Researcher: The site on this bacterial co-chaperone DjlA N-terminal domain-containing protein mixes hydrophobic side chains with charged ones, many of them acidic. How does a nanobody cover the greasy parts without stranding polar groups away from water?

The target sequence is: MIGWLEALKNRLEQERVVRLVANDAALTAELLLLFRVILADGEVEERELEAFRRVCRESFGIEPDAMDGVYRYLQDFAYETSASQATSVFADLPIERRQTLLDHMIEIAGADRDIDPREEKFVKRVADMLDFEIKSNEAG

The starting nanobody is: EVQLVESGGGQVETGGSLRLSCQASGSILILDKMAWFRQRPGKEREFVATIFIGNGITTYGSSVKGRFTISRDNAKSTVYLQMNSLKPEDTAVYYCYAKRGLRESWGQGTQVTVSS

The predicted pose of the binder on its target:
């Protein structure tokens, strides 16, 4: 009995958060791009998912118990929006907002210190479209 | 809270070079990133360069691409900004920045003046 009330409360909170995300085009575009970093090499790594959850909580106020709804939304939405379309949302935003996107992408891509070449290629493509330069670490 | 002290600012001619240093009060290995920002006269503070401490990746703003290089020396708890091919529009107060989680720290700034 109490368990079903907790499940309903959790679902309602997930739906509320997804609605907030869906009503914010810049946030939706950012989350989609960050999610694509995780998917770039065809394998989902737990450390990258942990970094994504941390960014969501710290930068966007999305608590972990809402993340299942967010994952579903992003998976469904990804078929409708290309990375180029999502990146173009940032073309009209202040440079600080565009820098923040790049910082989040690098934080997620580098969660285990080494960046997969496919993730690096994707991040560099977004950086180029936003007129930033990215380089590998100074030692290698 | 980490304390940041910049040095290396000064006056240089167009086409010249300078290297800025930013020393942190403790090990930089615990930080997420360090960065340089600048504020040109009459302008808002703008991004110059970032180094991500965990993976060593560096990023640069469009106005300094190919001319500036951010680097670090972990043993000295110091981050550098090598500025080459300087232009008058690079004249600004340069600020060191560090982030660990939600905590941000800023240096007091160092003046760079590029004369014609």
């Amino acid at each position: 009995m109490i368990g079903w009330l907790e499940a309903l409360k959790n679902r309602l909170e997930q739906e509320r958060v997804v609605r907030l995300v869906a009503n914010d085009a810049a946030l939706t575009a950012e989350l989609l791009l960050l999610f694509r970093v995780i998917l770039a090499d065809g394998e989902v790594e737990e450390r990258e998912l942990e970094a994504f959850r941390r960014v969501c909580r710290e930068s966007f106020g999305i608590e972990p118990d809402a993340m299942d709804g967010v994952y579903r939304y992003l998976q469904d939405f990804a078929y409708e929006t290309s990375a180029s379309q999502a990146t173009s949302v940032f073309a009209d935003l202040p440079i600080e907002r565009r820098q923040t996107l790049l910082d989040h992408m690098i934080e997620i891509a580098g969660a285990d210190r080494d960046i997969d070449p496919r993730e690096e290629k994707f991040v560099k493509r977004v950086a180029d479209m936003l007129d930033f330069e990215i380089k590998s670490n100074e030692a290698g | 809270e980490v304390q940041l002290v910049e040095s290396g600012g000064g006056q240089v001619e167009t086409g010249g070079s300078l290297r800025l240093s930013c020393q942190a009060s403790g090990s930089i290995l615990i930080l997420d990133k360090m960065a340089w920002f600048r504020q040109r006269p009459g302008k808002e503070r703008e991004f110059v360069a970032t180094i991500f401490i965990g993976n060593g990746i560096t990023t640069y703003g469009s106005s300094v691409k190919g001319r500036f290089t951010i680097s670090r020396d972990n043993a000295k708890s110091t981050v550098y900004l090598q500025m080459n091919s300087l232009k008058p529009e690079d004249t600004a107060v340069y600020y060191c920045y560090a982030k660990r989680g939600l905590r941000e720290s800023w240096g007091q700034g160092t003046q760079v003046t590029v004369s014609s």

Modeller: Every structure here is a model, and every effect on binding is computed from such models rather than measured. At the start, the binder's CDR2 residues Phe52, Ile57 and Thr59 together cover target Ile106, Ile115 and Ile134, while its framework Phe47 rests on target Gln99 and Phe132. Binder Thr58 and Tyr60 form backbone hydrogen bonds with a target loop, and binder Lys33 and Lys65 form salt bridges with target Asp103 and Asp131, respectively. Each trial is compared with the template, the best design so far.

Researcher: What happens on changing lysine 99 to arginine in the binder's CDR3?

Modeller: Computed binding goes down. The lysine has no stable contact with the target, and the arginine variant cannot be placed reliably. The charge is preserved, and the contacts offer no explanation.

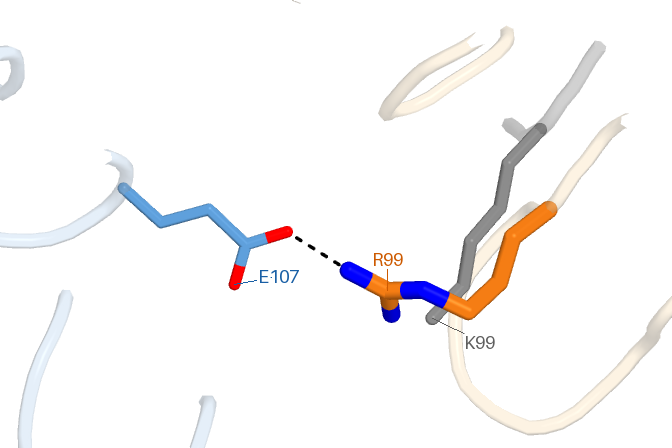
Binder lysine 99 to arginine, with the old side chain in gray, the new one in orange and target Glu107 in blue. Each close-up shows one of several predicted models, with close polar atoms joined by dashes; some don't hold up in repeat predictions, and the text doesn't count them.

Researcher: And glycine 54 to glutamate, in CDR2?

Modeller: It scores about level with the template. The glycine has no consistent partner, whereas the glutamate lies against target Arg113. Their charges are complementary, but no salt bridge is predicted. The glycine stays.

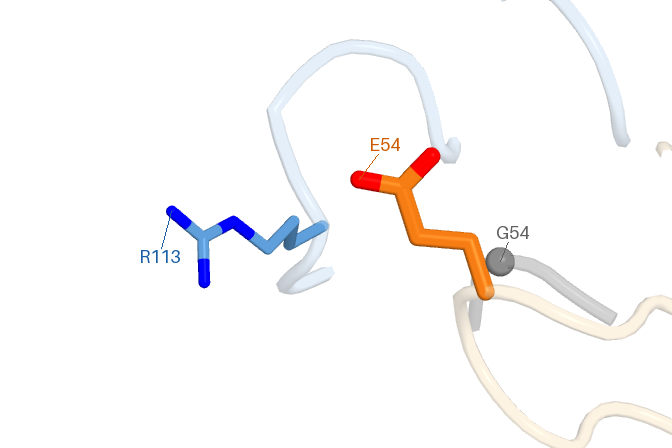
Binder glycine 54 to glutamate, beside target Arg113.

Researcher: What about threonine 58 to leucine in CDR2, together with lysine 99 to leucine in CDR3?

Modeller: The pair scores below the template. Binder Thr58 has a backbone hydrogen bond with target Lys135, while binder Lys99 has no lasting contact. Leucine could make the same backbone bond, but the variant's placement is uncertain, and neither change can be singled out.

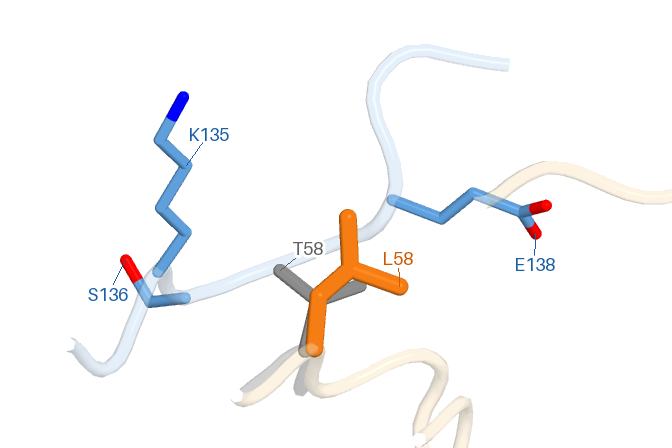
Binder threonine 58 to leucine, with target Lys135, Ser136 and Glu138.

Researcher: How does threonine 59 to isoleucine fare in CDR2?

Modeller: Computed binding is essentially unchanged. The threonine touches target Ile134, and isoleucine also reaches target Ile106 and Phe132. A hydrocarbon side chain suits those neighbours, yet the wider coverage alone seems to earn little, and the change is not kept.

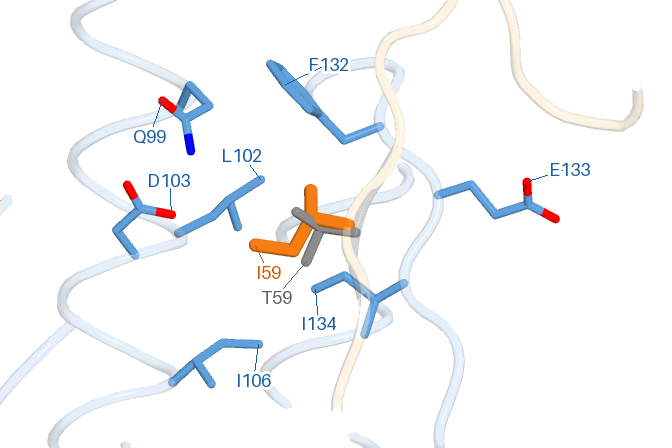
Binder threonine 59 to isoleucine, among target residues including Ile106, Phe132 and Ile134.

Researcher: Staying in CDR2, what does phenylalanine 52 to methionine do?

Modeller: It takes computed binding down. The phenylalanine lies against Asp103 and Ile106 on a target helix, and with methionine no dependable arrangement emerges. A flexible chain may be a poor substitute for a flat, rigid ring, even though both are hydrophobic.

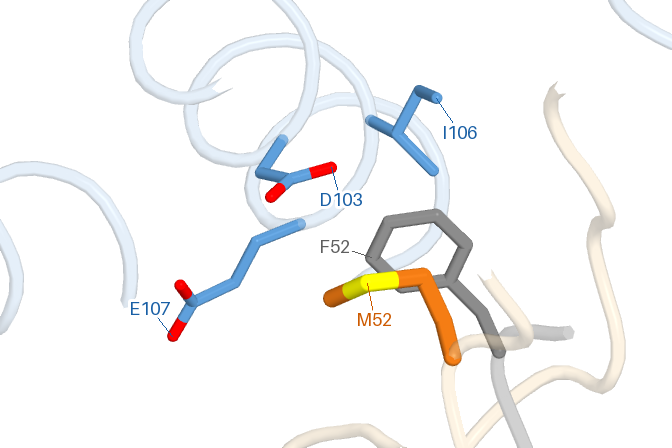
Binder phenylalanine 52 to methionine, with target Asp103, Ile106 and Glu107.

Researcher: Suppose the binder has both threonine 59 to glycine and, in CDR3, leucine 102 to asparagine.

Modeller: That design scores below the template. Glycine removes the side chain that meets target Ile134, and asparagine replaces a leucine resting on target Glu58. Either could cost packing, but the new complex is too uncertain to say which matters.

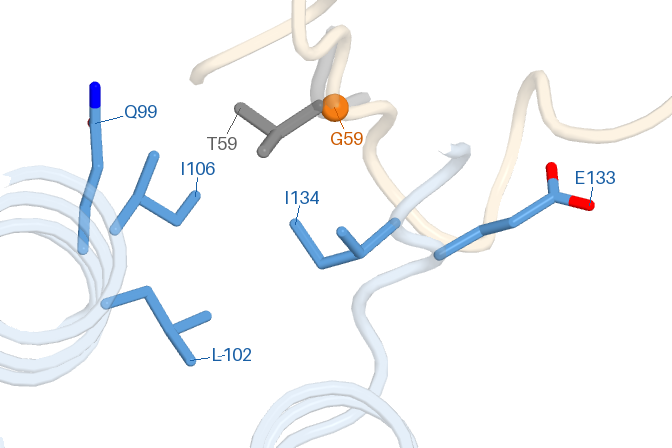
Binder threonine 59 to glycine, with target residues including Leu102, Ile106 and Ile134.

Researcher: What comes of phenylalanine 52 to leucine with glycine 56 to alanine, both in CDR2?

Modeller: Computed binding drops. The ring that covers target Asp103 and Ile106 is gone, and a methyl group appears where glycine only grazes target Ser136, Asn137 and Glu138. No clear binding geometry results. Loss of the ring is a plausible cause, though the alanine may contribute.

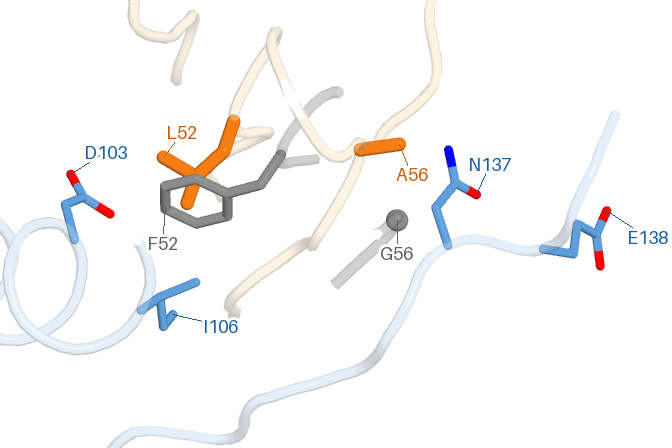
Binder phenylalanine 52 to leucine and glycine 56 to alanine, with target Asp103, Ile106, Asn137 and Glu138.

Researcher: And the binder's threonine 58 to tryptophan?

Modeller: This scores below the template. The variant has no trustworthy placement, so the fate of the backbone bond to target Lys135 is unknown. A bulky, largely nonpolar ring may be ill suited to this polar stretch of the target.

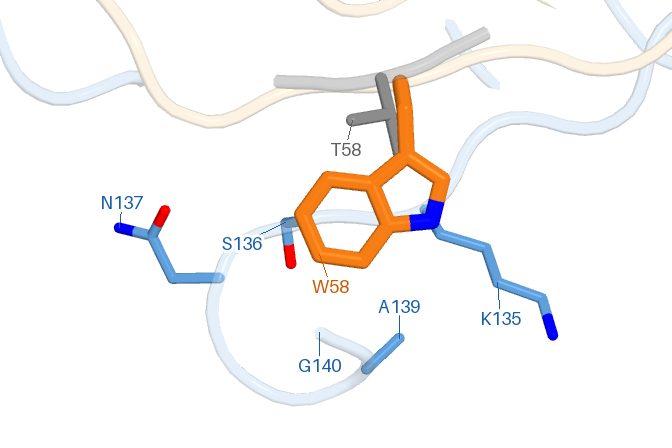
Binder threonine 58 to tryptophan, near target residues including Lys135, Ser136 and Asn137.

Researcher: What if isoleucine 30 to serine, in CDR1, accompanies lysine 99 to arginine?

Modeller: Computed binding goes down. Neither original residue holds a steady contact, and the variant's position on the target is unresolved. The arginine scores below the template by itself, so serine evidently fails to rescue it, but serine's own effect is unknown.

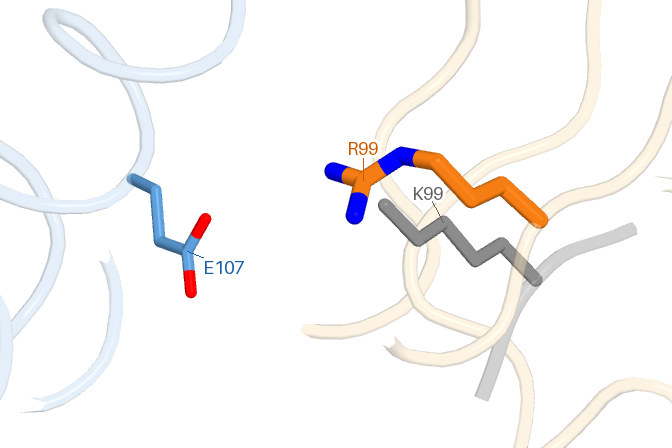
Binder lysine 99 to arginine, shown with target Glu107.

Researcher: How about asparagine 55 to glycine in CDR2?

Modeller: It comes in below the template. The asparagine only brushes target Ile106, Gly110, Arg113 and Ile115, and the glycine variant cannot be confidently positioned. Such light contacts explain little, although glycine might loosen the loop that carries binder Phe52 and Ile57.

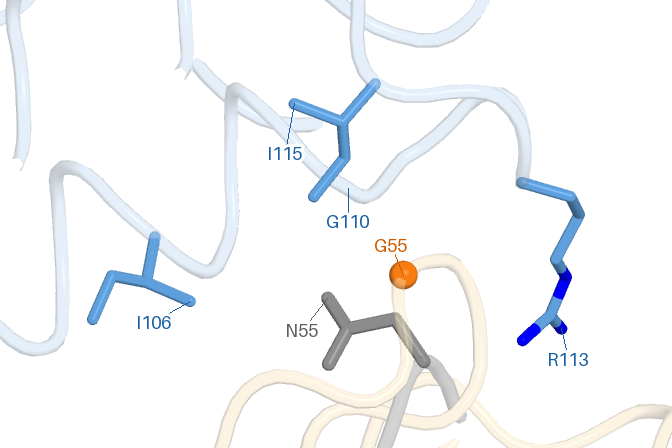
Binder asparagine 55 to glycine, with target Ile106, Gly110, Arg113 and Ile115.

Researcher: What is the result of the binder's phenylalanine 52 to isoleucine?

Modeller: Computed binding falls. No reliable interface replaces the one in which the ring meets target Asp103 and Ile106. Taken with the methionine and leucine trials, this suggests that the position needs aromatic shape as well as hydrophobicity.

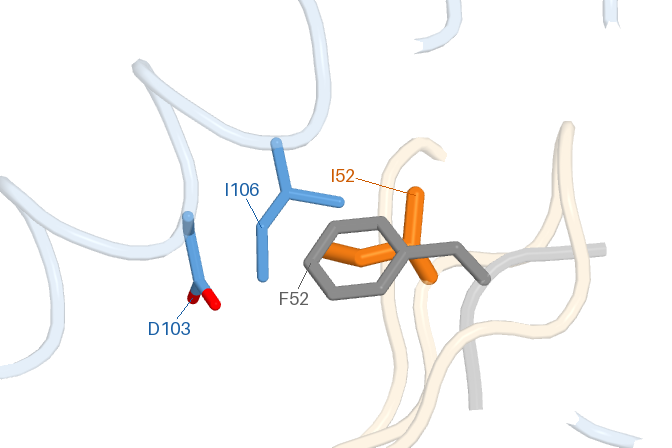
Binder phenylalanine 52 to isoleucine, beside target Asp103 and Ile106.

Researcher: And leucine 31 to glutamine in CDR1?

Modeller: Computed binding goes up, and this design becomes the template. Neither residue makes a persistent contact with the target, so the interface does not explain the gain. A polar side chain might suit the binder's own loop better, but that is conjecture.

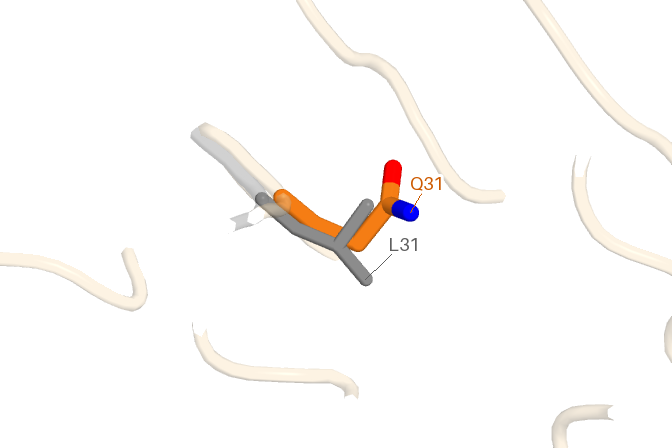
Binder leucine 31 to glutamine, with no target residue close enough to be drawn.

Researcher: With binder Gln31 in place, what does threonine 59 to tyrosine do?

Modeller: It scores far above the template and is carried forward. The threonine here touches target Leu102 and Ile134. Tyrosine keeps both, extends to target Ile106 and Phe132, and hydrogen bonds to target Gln99 and Asp103. Elsewhere, binder Asn55 settles against target Gly110, and binder Leu102 leaves target Glu58.

Tyrosine offers a ring to the hydrophobic patch and a hydroxyl to its polar edge. Since isoleucine reaches much of that patch without a gain, the hydrogen bonds, the ring's shape or both probably make the difference.

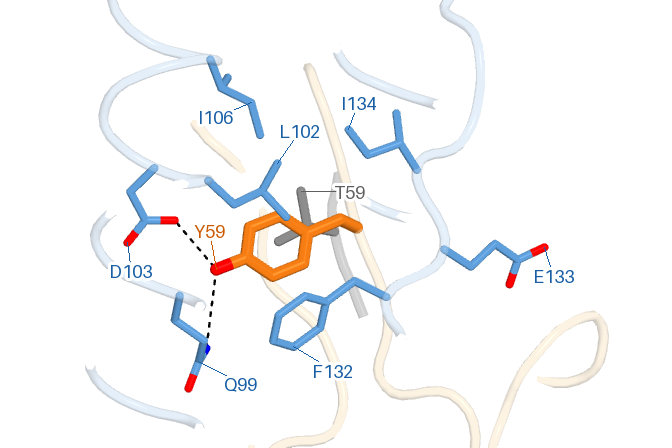
Binder threonine 59 to tyrosine, with target residues including Gln99, Leu102, Asp103, Ile106, Phe132 and Ile134.

Researcher: What about phenylalanine 52 to lysine plus tyrosine 59 to leucine in CDR2?

Modeller: Computed binding goes down sharply. Both rings over target Ile106 disappear, along with the hydroxyl available to target Gln99 and Asp103. Lysine could in principle pair with that aspartate, but no convincing complex supports this. The loss cannot be divided between the changes.

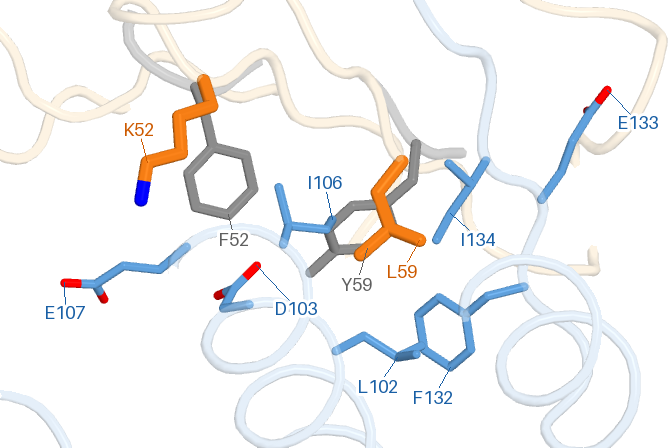
Binder tyrosine 59 to leucine and phenylalanine 52 to lysine, with target residues including Asp103, Ile106 and Phe132.

Researcher: How does the binder's threonine 58 to arginine compare?

Modeller: It scores about the same, so the template stands. Arginine retains the backbone bond with target Lys135, lies along target Lys135 and Glu138, forms a salt bridge with that glutamate and hydrogen bonds to the backbone of target Ser136. Binder Asn55 also gains hydrogen bonds to target Gly110 and Ala111. The cost of shedding water and ordering a long side chain may offset these additions.

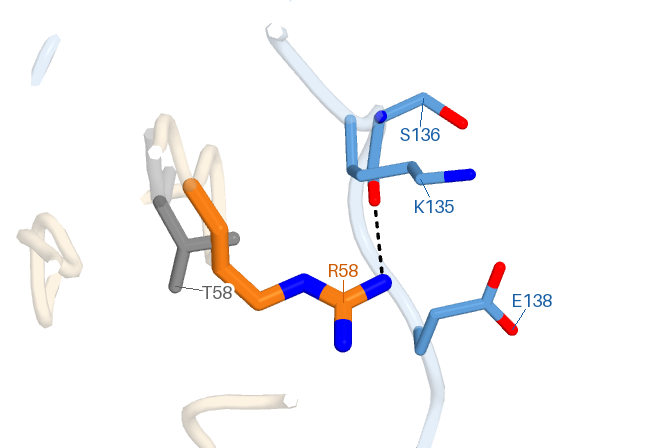
Binder threonine 58 to arginine, with target Lys135, Ser136 and Glu138.

Researcher: What happens with lysine 33 to tyrosine in CDR1?

Modeller: The design scores far below the template. The lysine forms a salt bridge with target Asp103, which neutral tyrosine cannot replace, and the variant has no well-defined placement. With binder Phe52 and Tyr59 also against that aspartate, a countercharge may be especially valuable.

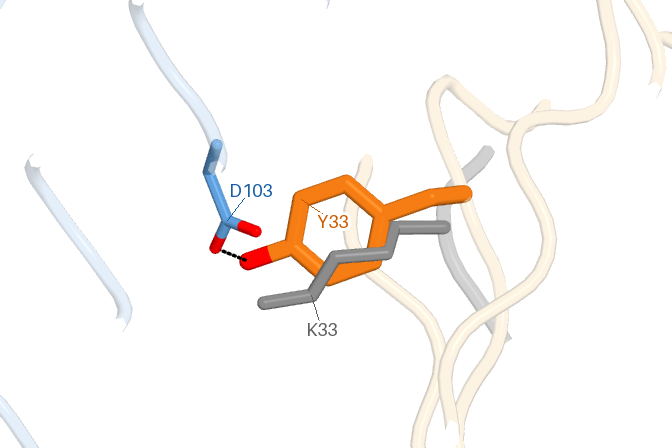
Binder lysine 33 to tyrosine, beside target Asp103.

Researcher: And isoleucine 57 to methionine together with threonine 58 to arginine, in CDR2?

Modeller: Computed binding goes up, and both changes are kept. Methionine covers target Ile106 and Ile115, as isoleucine does. Arginine rests against target Glu138 and forms a salt bridge with it, while that position's backbone bond to target Lys135 is lost. Arginine alone makes little difference, which points to methionine or the combination. Its flexible chain may fit the same patch more comfortably, but no trial has it alone.

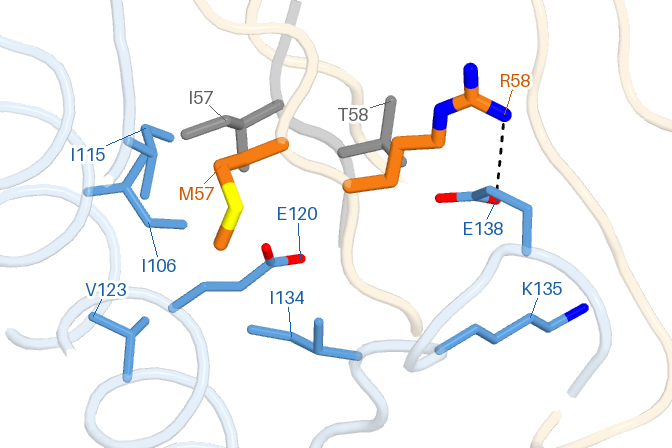
Binder isoleucine 57 to methionine and threonine 58 to arginine, with target residues including Ile106, Ile115, Lys135 and Glu138.

Researcher: Which design is best overall?

Modeller: The one combining leucine 31 to glutamine, isoleucine 57 to methionine, threonine 58 to arginine and threonine 59 to tyrosine. It scores far above the start, with a confidently predicted interface.

Its sequence is: EVQLVESGGGQVETGGSLRLSCQASGSILIQDKMAWFRQRPGKEREFVATIFIGNGMRYYGSSVKGRFTISRDNAKSTVYLQMNSLKPEDTAVYYCYAKRGLRESWGQGTQVTVSS

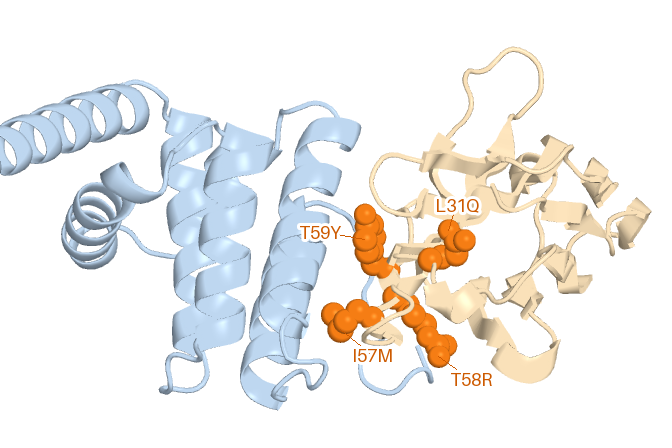
The whole final complex, with the target in pale blue, the binder in pale orange and the side chains that differ from the start as orange spheres.

Researcher: So what does this target want from a binder?

Modeller: The predictions favor hydrophobic cover around target Ile106, with polar partners for neighbouring Asp103. On the binder, that means tyrosine at 59 for both packing and hydrogen bonds, an aromatic ring at 52, a positive lysine at 33 and a hydrophobic side chain at 57. Methionine does well there alongside Arg58, which reaches target Glu138. Binder Gln31 is favored without a steady contact.

The framework also takes part, though no trial varies it. Binder Phe47 covers target Gln99 and Phe132, while binder Tyr60, Ser62, Gly66, Phe68 and Thr69 hydrogen bond along the target loop bearing Asp131, Glu133 and Lys135.

The predictions argue against aliphatic replacements for binder Phe52, tyrosine at 33, glycine at 55, tryptophan at 58 and arginine at 99. Extra contacts alone do not reliably raise computed binding. It goes up most where one side chain matches both the hydrophobic patch and its polar edge.